Engineer: The target is a YhcH/YjgK/YiaL family protein from unclassified Anaerolineae, possibly one domain of it: MIVDLLANSHLYRGLAPSIDRAFAYLRETDLAALEPGDYEIDGKNIFARALTYITRVPENGVWEAHRRYIDLQVMVLGDERVCYAPLSRLTPGAYDEAKDFLRLSGQGDVVTLSAGSFMLLWPTDGHMPCLAVNKPEPIKKVVIKIAVD

The starting minibinder is: DEDGFFNDEGYEEDEYALKLLEELIEYQEKELKKDPSDENEKKLLFAKFVYYQLKAYLLKKAGDKSYKKVLKKAKKVFKEFKKVLKRIKRKRQ

The predicted pose of the binder on its target:
Amino acid sequence: MIVDLLANSHLYRGLAPSIDRAFAYLRETDLAALEPGDYEIDGKNIFARALTYITRVPENGVWEAHRRYIDLQVMVLGDERVCYAPLSRLTPGAYDEAKDFLRLSGQGDVVTLSAGSFMLLWPTDGHMPCLAVNKPEPIKKVVIKIAVD
Amino acid sequence: DEDGFFNDEGYEEDEYALKLLEELIEYQEKELKKDPSDENEKKLLFAKFVYYQLKAYLLKKAGDKSYKKVLKKAKKVFKEFKKVLKRIKRKRQ
Repeated sequence: MIVDLLANSHLYRGLAPSIDRAFAYLRETDLAALEPGDYEIDGKNIFARALTYITRVPENGVWEAHRRYIDLQVMVLGDERVCYAPLSRLTPGAYDEAKDFLRLSGQGDVVTLSAGSFMLLWPTDGHMPCLAVNKPEPIKKVVIKIAVD
Repeated sequence: DEDGFFNDEGYEEDEYALKLLEELIEYQEKELKKDPSDENEKKLLFAKFVYYQLKAYLLKKAGDKSYKKVLKKAKKVFKEFKKVLKRIKRKRQ
């Protein structure tokens, strides 16, 4: 897992060509203007998902992980909290293969993501996103999905 | 045509999300009337922007062509939101 500002993305160059390409897309795109939906970067291997939603109270949070994709989550507008734990500290539940969505249960540590921040999450990174900082508030987010080999 | 690699777990209550956004907009309209500040204007415009984008997305998925009109509203609100953000940024410099 990596959490930092998009302005610092140059520090993570060379992790993988697909991750470098994902960061290039983020630098070259007016993210706030994207309509909600999916945008191909490299077919099914790399694509962007533009999202708008309202954050949830922690009681309604859902622990998740992804087996087929790395998540590069970017806070475009608004702030949210993400609860994090390594997958090994969480109890796996149902896996939805069509959605690449592994449900989990457990506890973790909270990170606050402000606008201009990113969170990079591998399949071994359990996370509970979309949490309200205080009250439910609006969010504009972009998630780059990067296929694992 | 997208194939279904997309994670959509957090929005199954999309109609509920629209309701919460409507309530937030109503609240923010009252707050702006009490205190016509750039910060309150920003909050109201952001809530409207997210509401119209989400509503347009859901209408488009349902095949309802009225999404185009809602999307025009989202774009108009976004322009005003950017103006307010620029004013706030200038005051902080």

Analyst: All structures here are computed models, and the binding outcomes are predictions drawn from them, not measurements.

Engineer: In the binder's first helix, Leu20 rests on target Ile54. Tell me if L20I compromises binding.

Analyst: No, predicted binding is intact. The binder shifts and Ile20 meets target Pro136 instead, probably trading one hydrophobic contact for another. The starting design remains the running best.

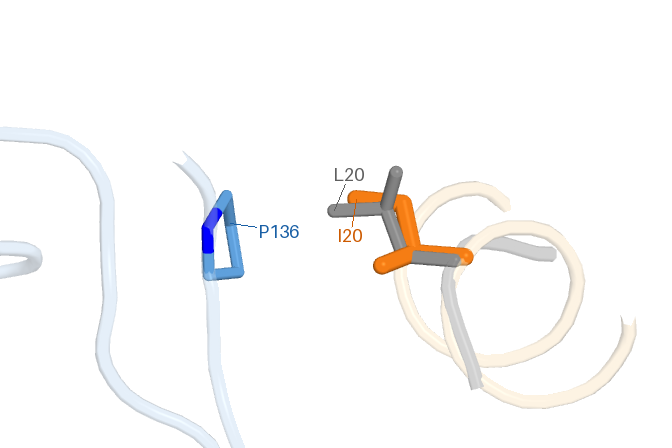
L20I beside target Pro136, with the old side chain gray, the new one orange and target residues blue. In every panel, a dashed line is a polar contact in that particular model; the text goes by what most predictions agree on, which may be fewer bonds.

Engineer: Binder Phe78, in the third helix, lies against target Ala32 and Ala33. Would the F78V variant outcompete the running best?

Analyst: No, it is predicted to lose badly. Val78 makes no lasting contact and the binder moves. Valine is probably too short to reach those small alanines.

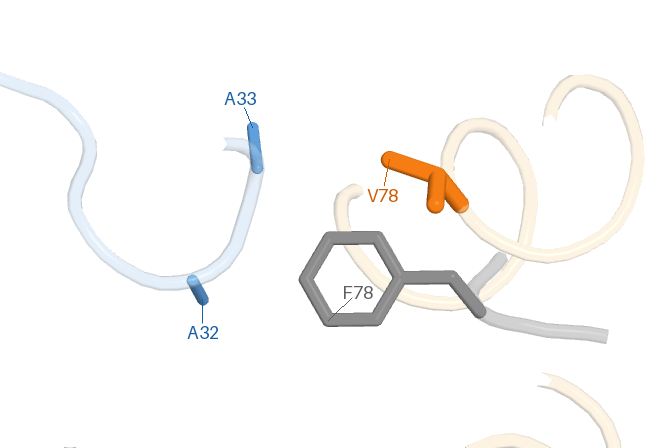
F78V with target Ala32 and Ala33.

Engineer: Binder loop residue Phe5 touches target Lys44 and Phe47, while first-helix Leu21 touches target Ile54 and Pro138. Real talk, is F5I+L21W bad news for binding?

Analyst: Yes, predicted binding suffers greatly. Ile5 loses its partners, while Trp21 keeps both and adds target Glu137. Losing one ring or crowding in another could be responsible, but the changes come together.

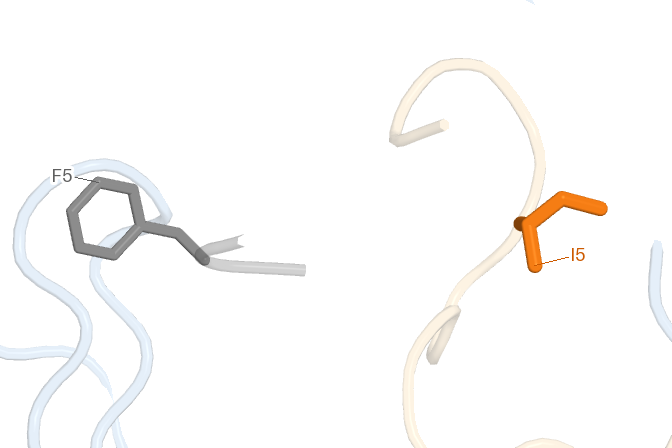
F5I, with no target residue near enough to draw.

Engineer: Neither Asp3 in the binder's loop nor Tyr16 in its first helix holds a target contact. Gain, loss or no change from D3E+Y16E?

Analyst: A predicted gain, so this becomes the running best. Neither glutamate holds a contact either, but the binder resettles, bringing its Phe6 onto target Leu51 and Tyr53 and its Leu20 onto target Pro136. The benefit looks indirect and can't be assigned to either change.

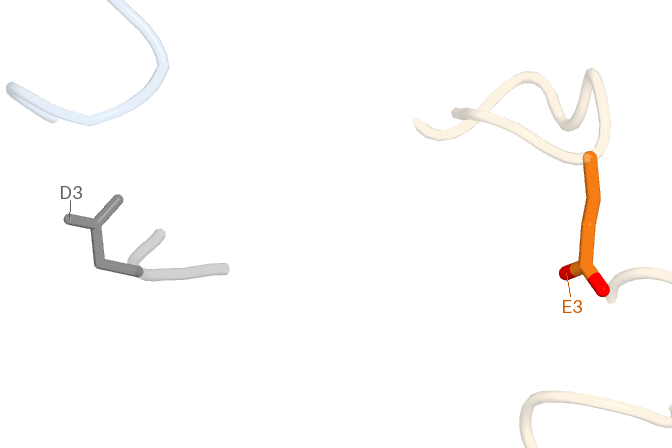
D3E, with no target residue within drawing range.

Engineer: In this running best, third-helix Leu71 has no stable partner on the target. Would L71R hurt how the binder sticks?

Analyst: Yes, it's predicted to hurt. Arg71 forms a salt bridge with target Glu35, but the binder shifts, its Leu20 leaves target Pro136, and its Glu9 nears target Asp71, a like charge. An exposed salt bridge may not repay those costs.

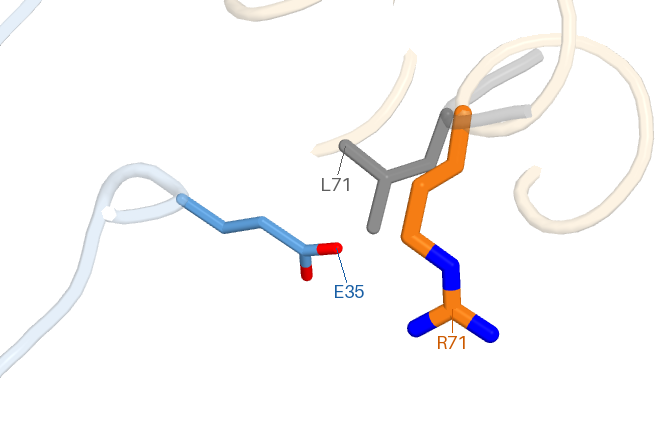
L71R with target Glu35.

Engineer: The backbone of binder loop residue Gly10 hydrogen-bonds to target Arg56, and second-helix Gln53 grazes target Pro36. Can G10E+Q53V out-bind the running best?

Analyst: No, the prediction is a tie. Glu10 lies against target Leu51 and Tyr53 but near negatively charged target Glu64, and Val53 holds no contact. New packing and repulsion may cancel, and the running best stays.

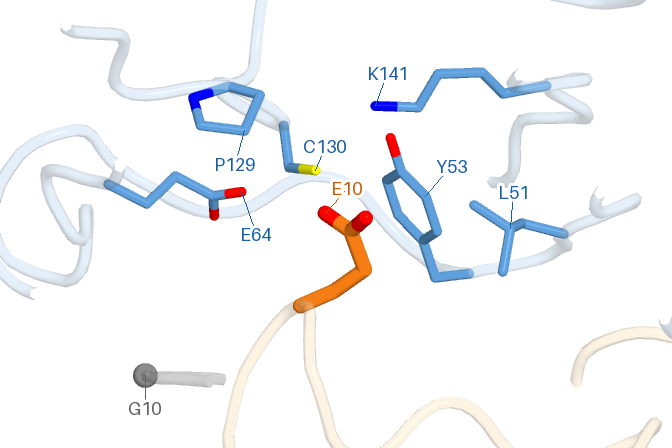
G10E among target Leu51, Tyr53, Glu64, Pro129, Cys130 and Lys141.

Engineer: In the binder's loop, Glu2 has no regular partner. Its Glu9 pairs with target Lys99, touches target Phe101 and sits near target Asp96. Tell me if E2D+E9Y compromises binding.

Analyst: Yes, modelled binding is compromised. Asp2 only brushes target Ala98 and Lys99. Tyr9 moves to target Tyr53 and Cys130, with a backbone hydrogen bond to target Arg56. The lost salt bridge may matter, though neither change is isolated.

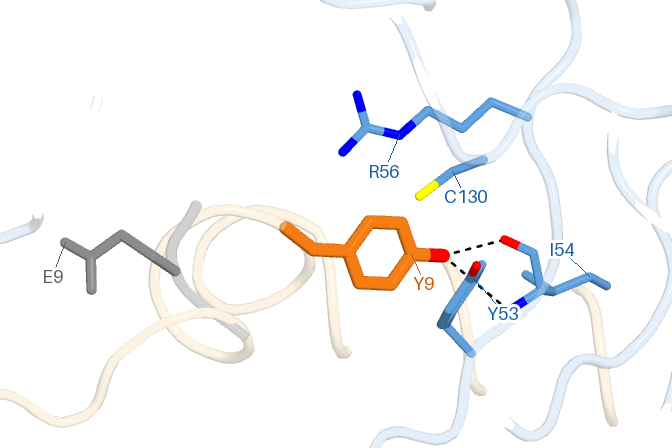
E9Y with target Tyr53, Ile54, Arg56 and Cys130.

Engineer: Binder Leu20 now touches target Ile54 and Pro136, and binder Phe78 covers target Ala33, Leu34 and Glu35. Would L20K+F78L outcompete the running best?

Analyst: Plausibly not; they look evenly matched in the models, so neither change is kept. Lys20 stays on target Ile54, presumably through its hydrocarbon stem. Leu78 reaches target Ala32 and Ala33, which valine could not, suggesting that length matters there.

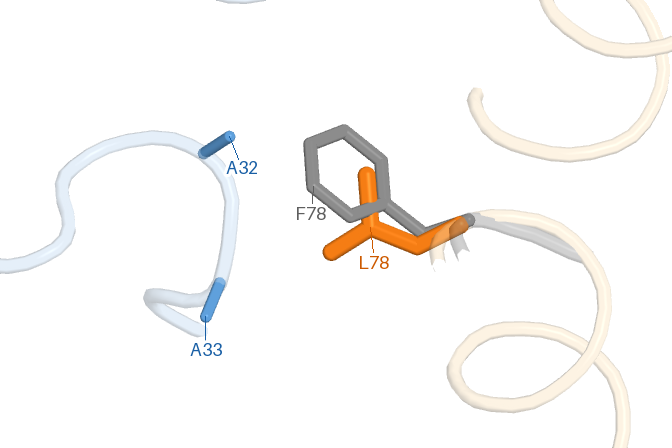
F78L with target Ala32 and Ala33.

Engineer: Binder Gln53 just skims target Pro36. Is Q53L bad news for binding?

Analyst: Yes, predicted binding suffers. Leu53 only grazes target Pro36 and Thr52, while the binder shifts and its loop loses contacts with target Leu51, Phe101 and Arg56. Valine was tolerated here alongside G10E, so lost polarity alone is a doubtful explanation.

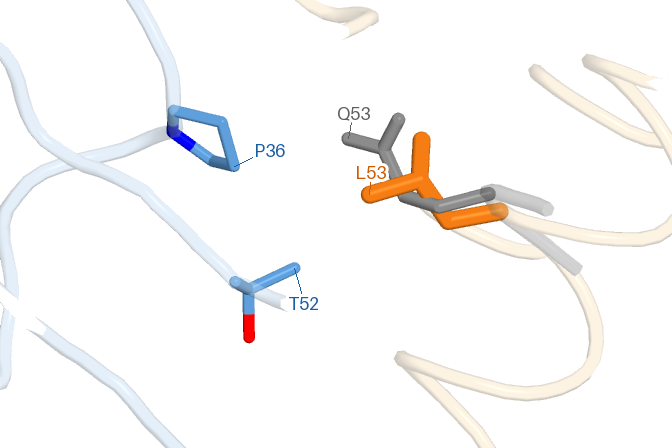
Q53L with target Pro36 and Thr52.

Engineer: Binder Leu21 sits on target Ile54 and Pro138, and binder Phe78 on target Ala33 through Glu35. Gain, loss or no change from L21V+F78R?

Analyst: A large predicted loss. Val21 keeps only target Ile54, and Arg78 only target Glu35, now with a salt bridge. Both give up hydrophobic coverage, so either could be to blame.

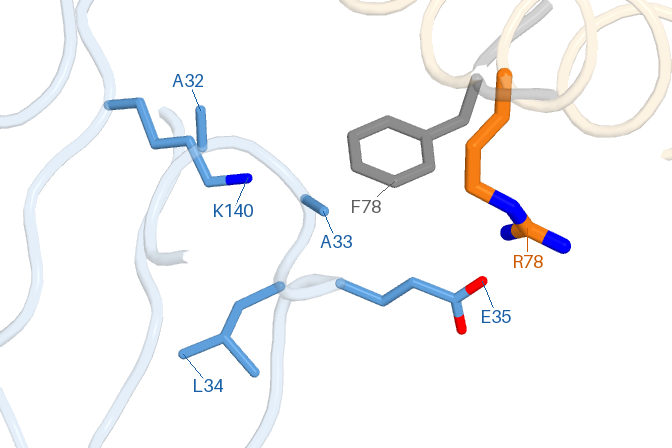
F78R with target Ala32, Ala33, Leu34, Glu35 and Lys140.

Engineer: Ala17, in the binder's first helix, makes only glancing contact with target Ile54. Would A17N hurt binding?

Analyst: No, it's predicted to help, and it joins D3E+Y16E in the running best. Asn17 settles against target Ile54, probably because it reaches farther. Binder Gly4 also gains a backbone hydrogen bond with target Gly37, and binder Glu13 a salt bridge with target Arg56, although binder Phe6 leaves target Leu51 and Tyr53.

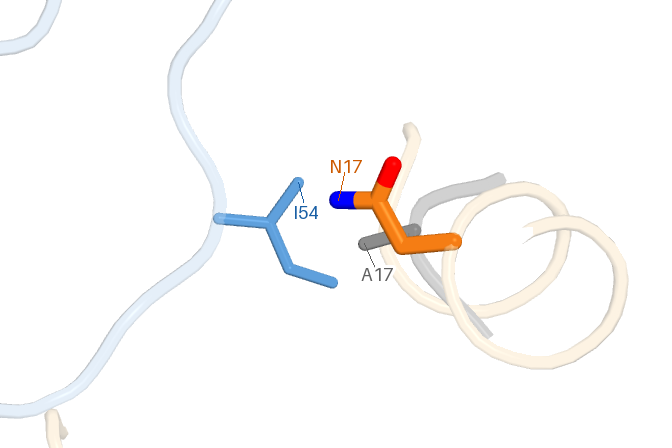
A17N with target Ile54.

Engineer: Binder Phe5 now rests on target Pro36. Can F5Y out-bind the running best?

Analyst: No, it falls short in the prediction. Tyr5 has no lasting contact, and the binder docks differently. The added hydroxyl may disfavor the ring's old placement against proline.

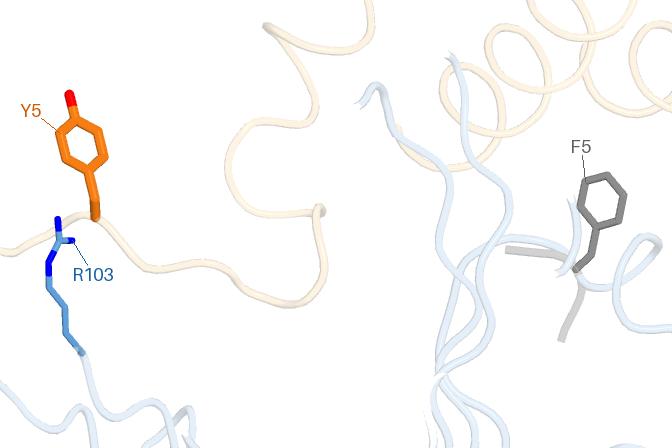
F5Y with target Arg103.

Engineer: Binder Leu20 currently touches only target Pro136. Tell me if L20F compromises binding.

Analyst: Yes, predicted binding weakens. Phe20 touches both target Ile54 and Pro136, while binder Glu9 loses its salt bridge to target Lys99. The rigid ring may fit less well than the nonaromatic side chains tried here, despite touching more.

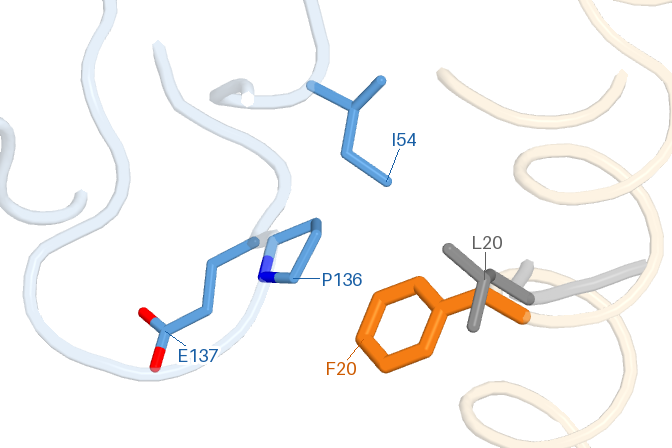
L20F with target Ile54, Pro136 and Glu137.

Engineer: Leu58, in the binder's second helix, makes no sustained target contact. Would L58V outcompete the running best?

Analyst: No, the models suggest it would lose. Val58 makes none either, yet the binder takes a different position. Its contacts don't explain this, though valine's weaker preference for helices might.

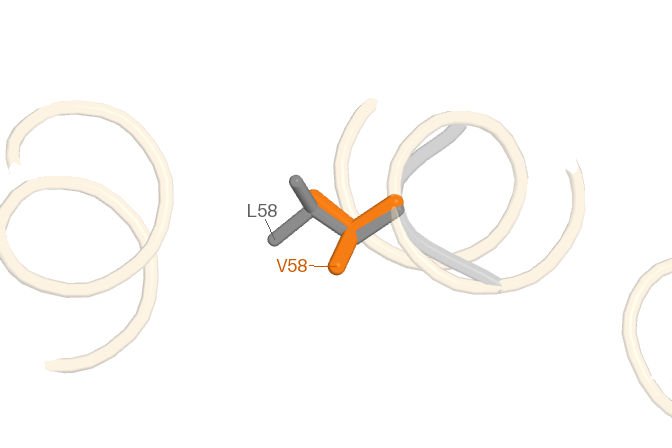
L58V, with no target residue close enough to show.

Engineer: Binder loop residue Asp8 and third-helix Leu71 both lack stable target contacts. Is D8N+L71R bad news?

Analyst: Yes, predicted binding drops sharply and the docking changes. Asn8 finds no steady partner, while Arg71 again pairs with target Glu35. L71R was unfavorable alone on an earlier design, but the share of D8N is unknown.

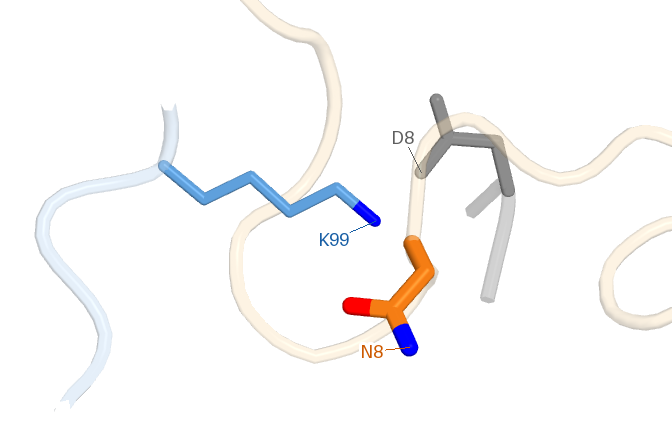
D8N with target Lys99.

Engineer: Binder loop residue Asn7 lightly brushes target Thr52 and Tyr53. Gain, loss or no change from N7E?

Analyst: A large loss is predicted. Glu7 holds no contact, and the binder's loop loses its links to target Gly37, Lys99 and Arg56. Another negative charge may reshape this already acidic loop.

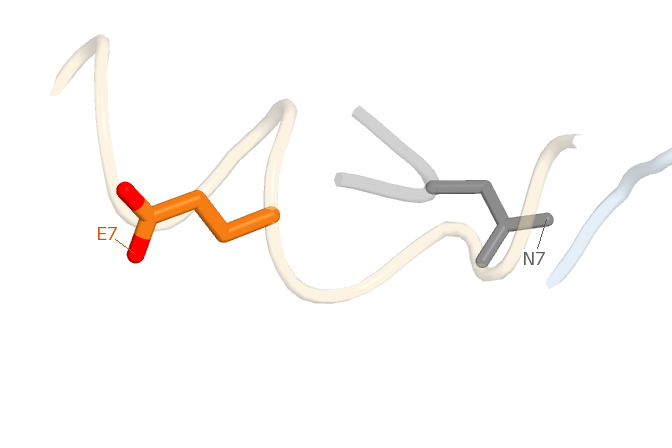
N7E, with no target residue near enough to appear.

Engineer: Binder Gly4 hydrogen-bonds backbone to backbone with target Gly37. Would G4L hurt how the binder sticks?

Analyst: Yes, it's expected to hurt. Leu4 touches target Pro36, but that hydrogen bond disappears, as does the salt bridge from binder Glu9 to target Lys99. Glycine's small size and flexibility probably let the backbones meet.

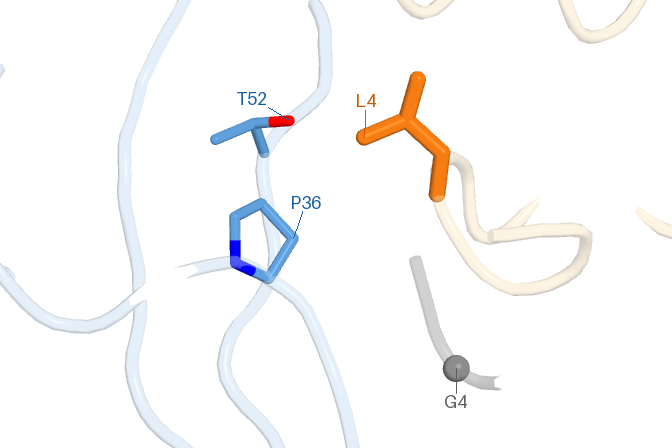
G4L with target Pro36 and Thr52.

Engineer: Binder Phe78 still covers target Ala33, Leu34 and Glu35. Can F78Y out-bind the running best?

Analyst: No, they tie in the prediction, so phenylalanine stays. Tyr78 keeps that packing, adds target Pro36, and hydrogen-bonds to target Lys140 and the backbone of target Ala32 and Leu34. Those bonds may merely repay the cost of stripping water from its hydroxyl.

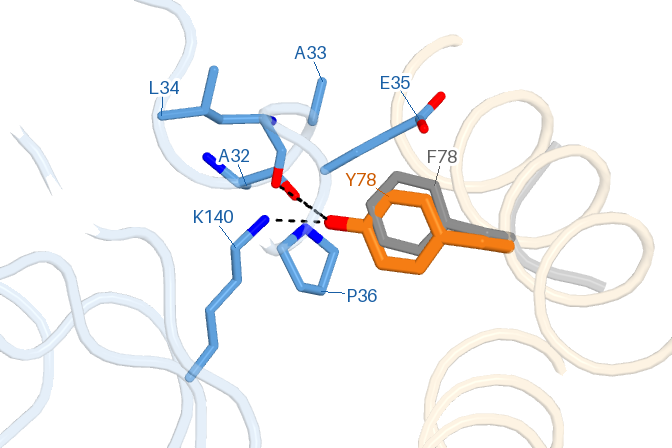
F78Y with target Ala32, Ala33, Leu34, Glu35, Pro36 and Lys140.

Engineer: Which design comes out best overall?

Analyst: The one carrying D3E+Y16E+A17N, which is predicted to bind better than the start, with a confidently modelled interface: DEEGFFNDEGYEEDEENLKLLEELIEYQEKELKKDPSDENEKKLLFAKFVYYQLKAYLLKKAGDKSYKKVLKKAKKVFKEFKKVLKRIKRKRQ

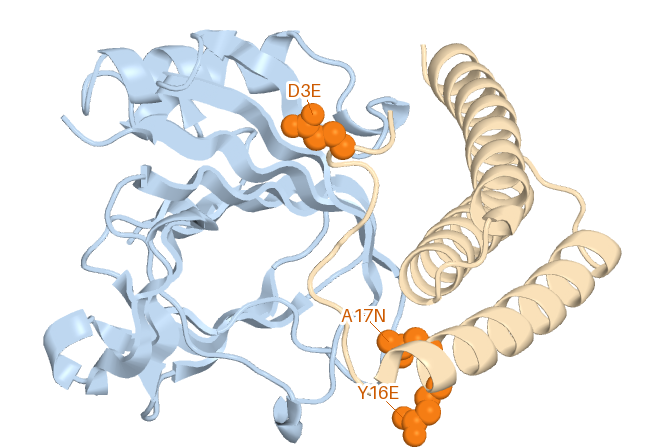
The whole final complex, with the target pale blue, the binder pale orange and side chains that differ from the start as orange spheres.

Engineer: What does this target want from a binder?

Analyst: The predictions favor hydrophobic coverage of target Ile54, Pro136 and Pro138 by binder Leu20, Leu21, Leu24 and Val50, with Asn17 reaching the same patch. Binder Phe46, Phe49 and Phe81 extend that coverage across target Pro36, Thr52 and Leu77. Against target Ala32 through Glu35, binder position 78 appears to need a long hydrophobic or aromatic side chain.

Around these, the models favor binder Gly4 for its backbone bond, Phe5 against target Pro36, and Asn7 in the loop, with binder Glu9 and Glu13 facing target Lys99 and Arg56. Binder Glu3 and Glu16 are favored as a pair, without direct contacts.

In the binder, the predictions argue against valine at 78 or 58, phenylalanine at 20, leucine at 4 or 53, tyrosine at 5, glutamate at 7, and arginine at 71, even though it pairs with target Glu35.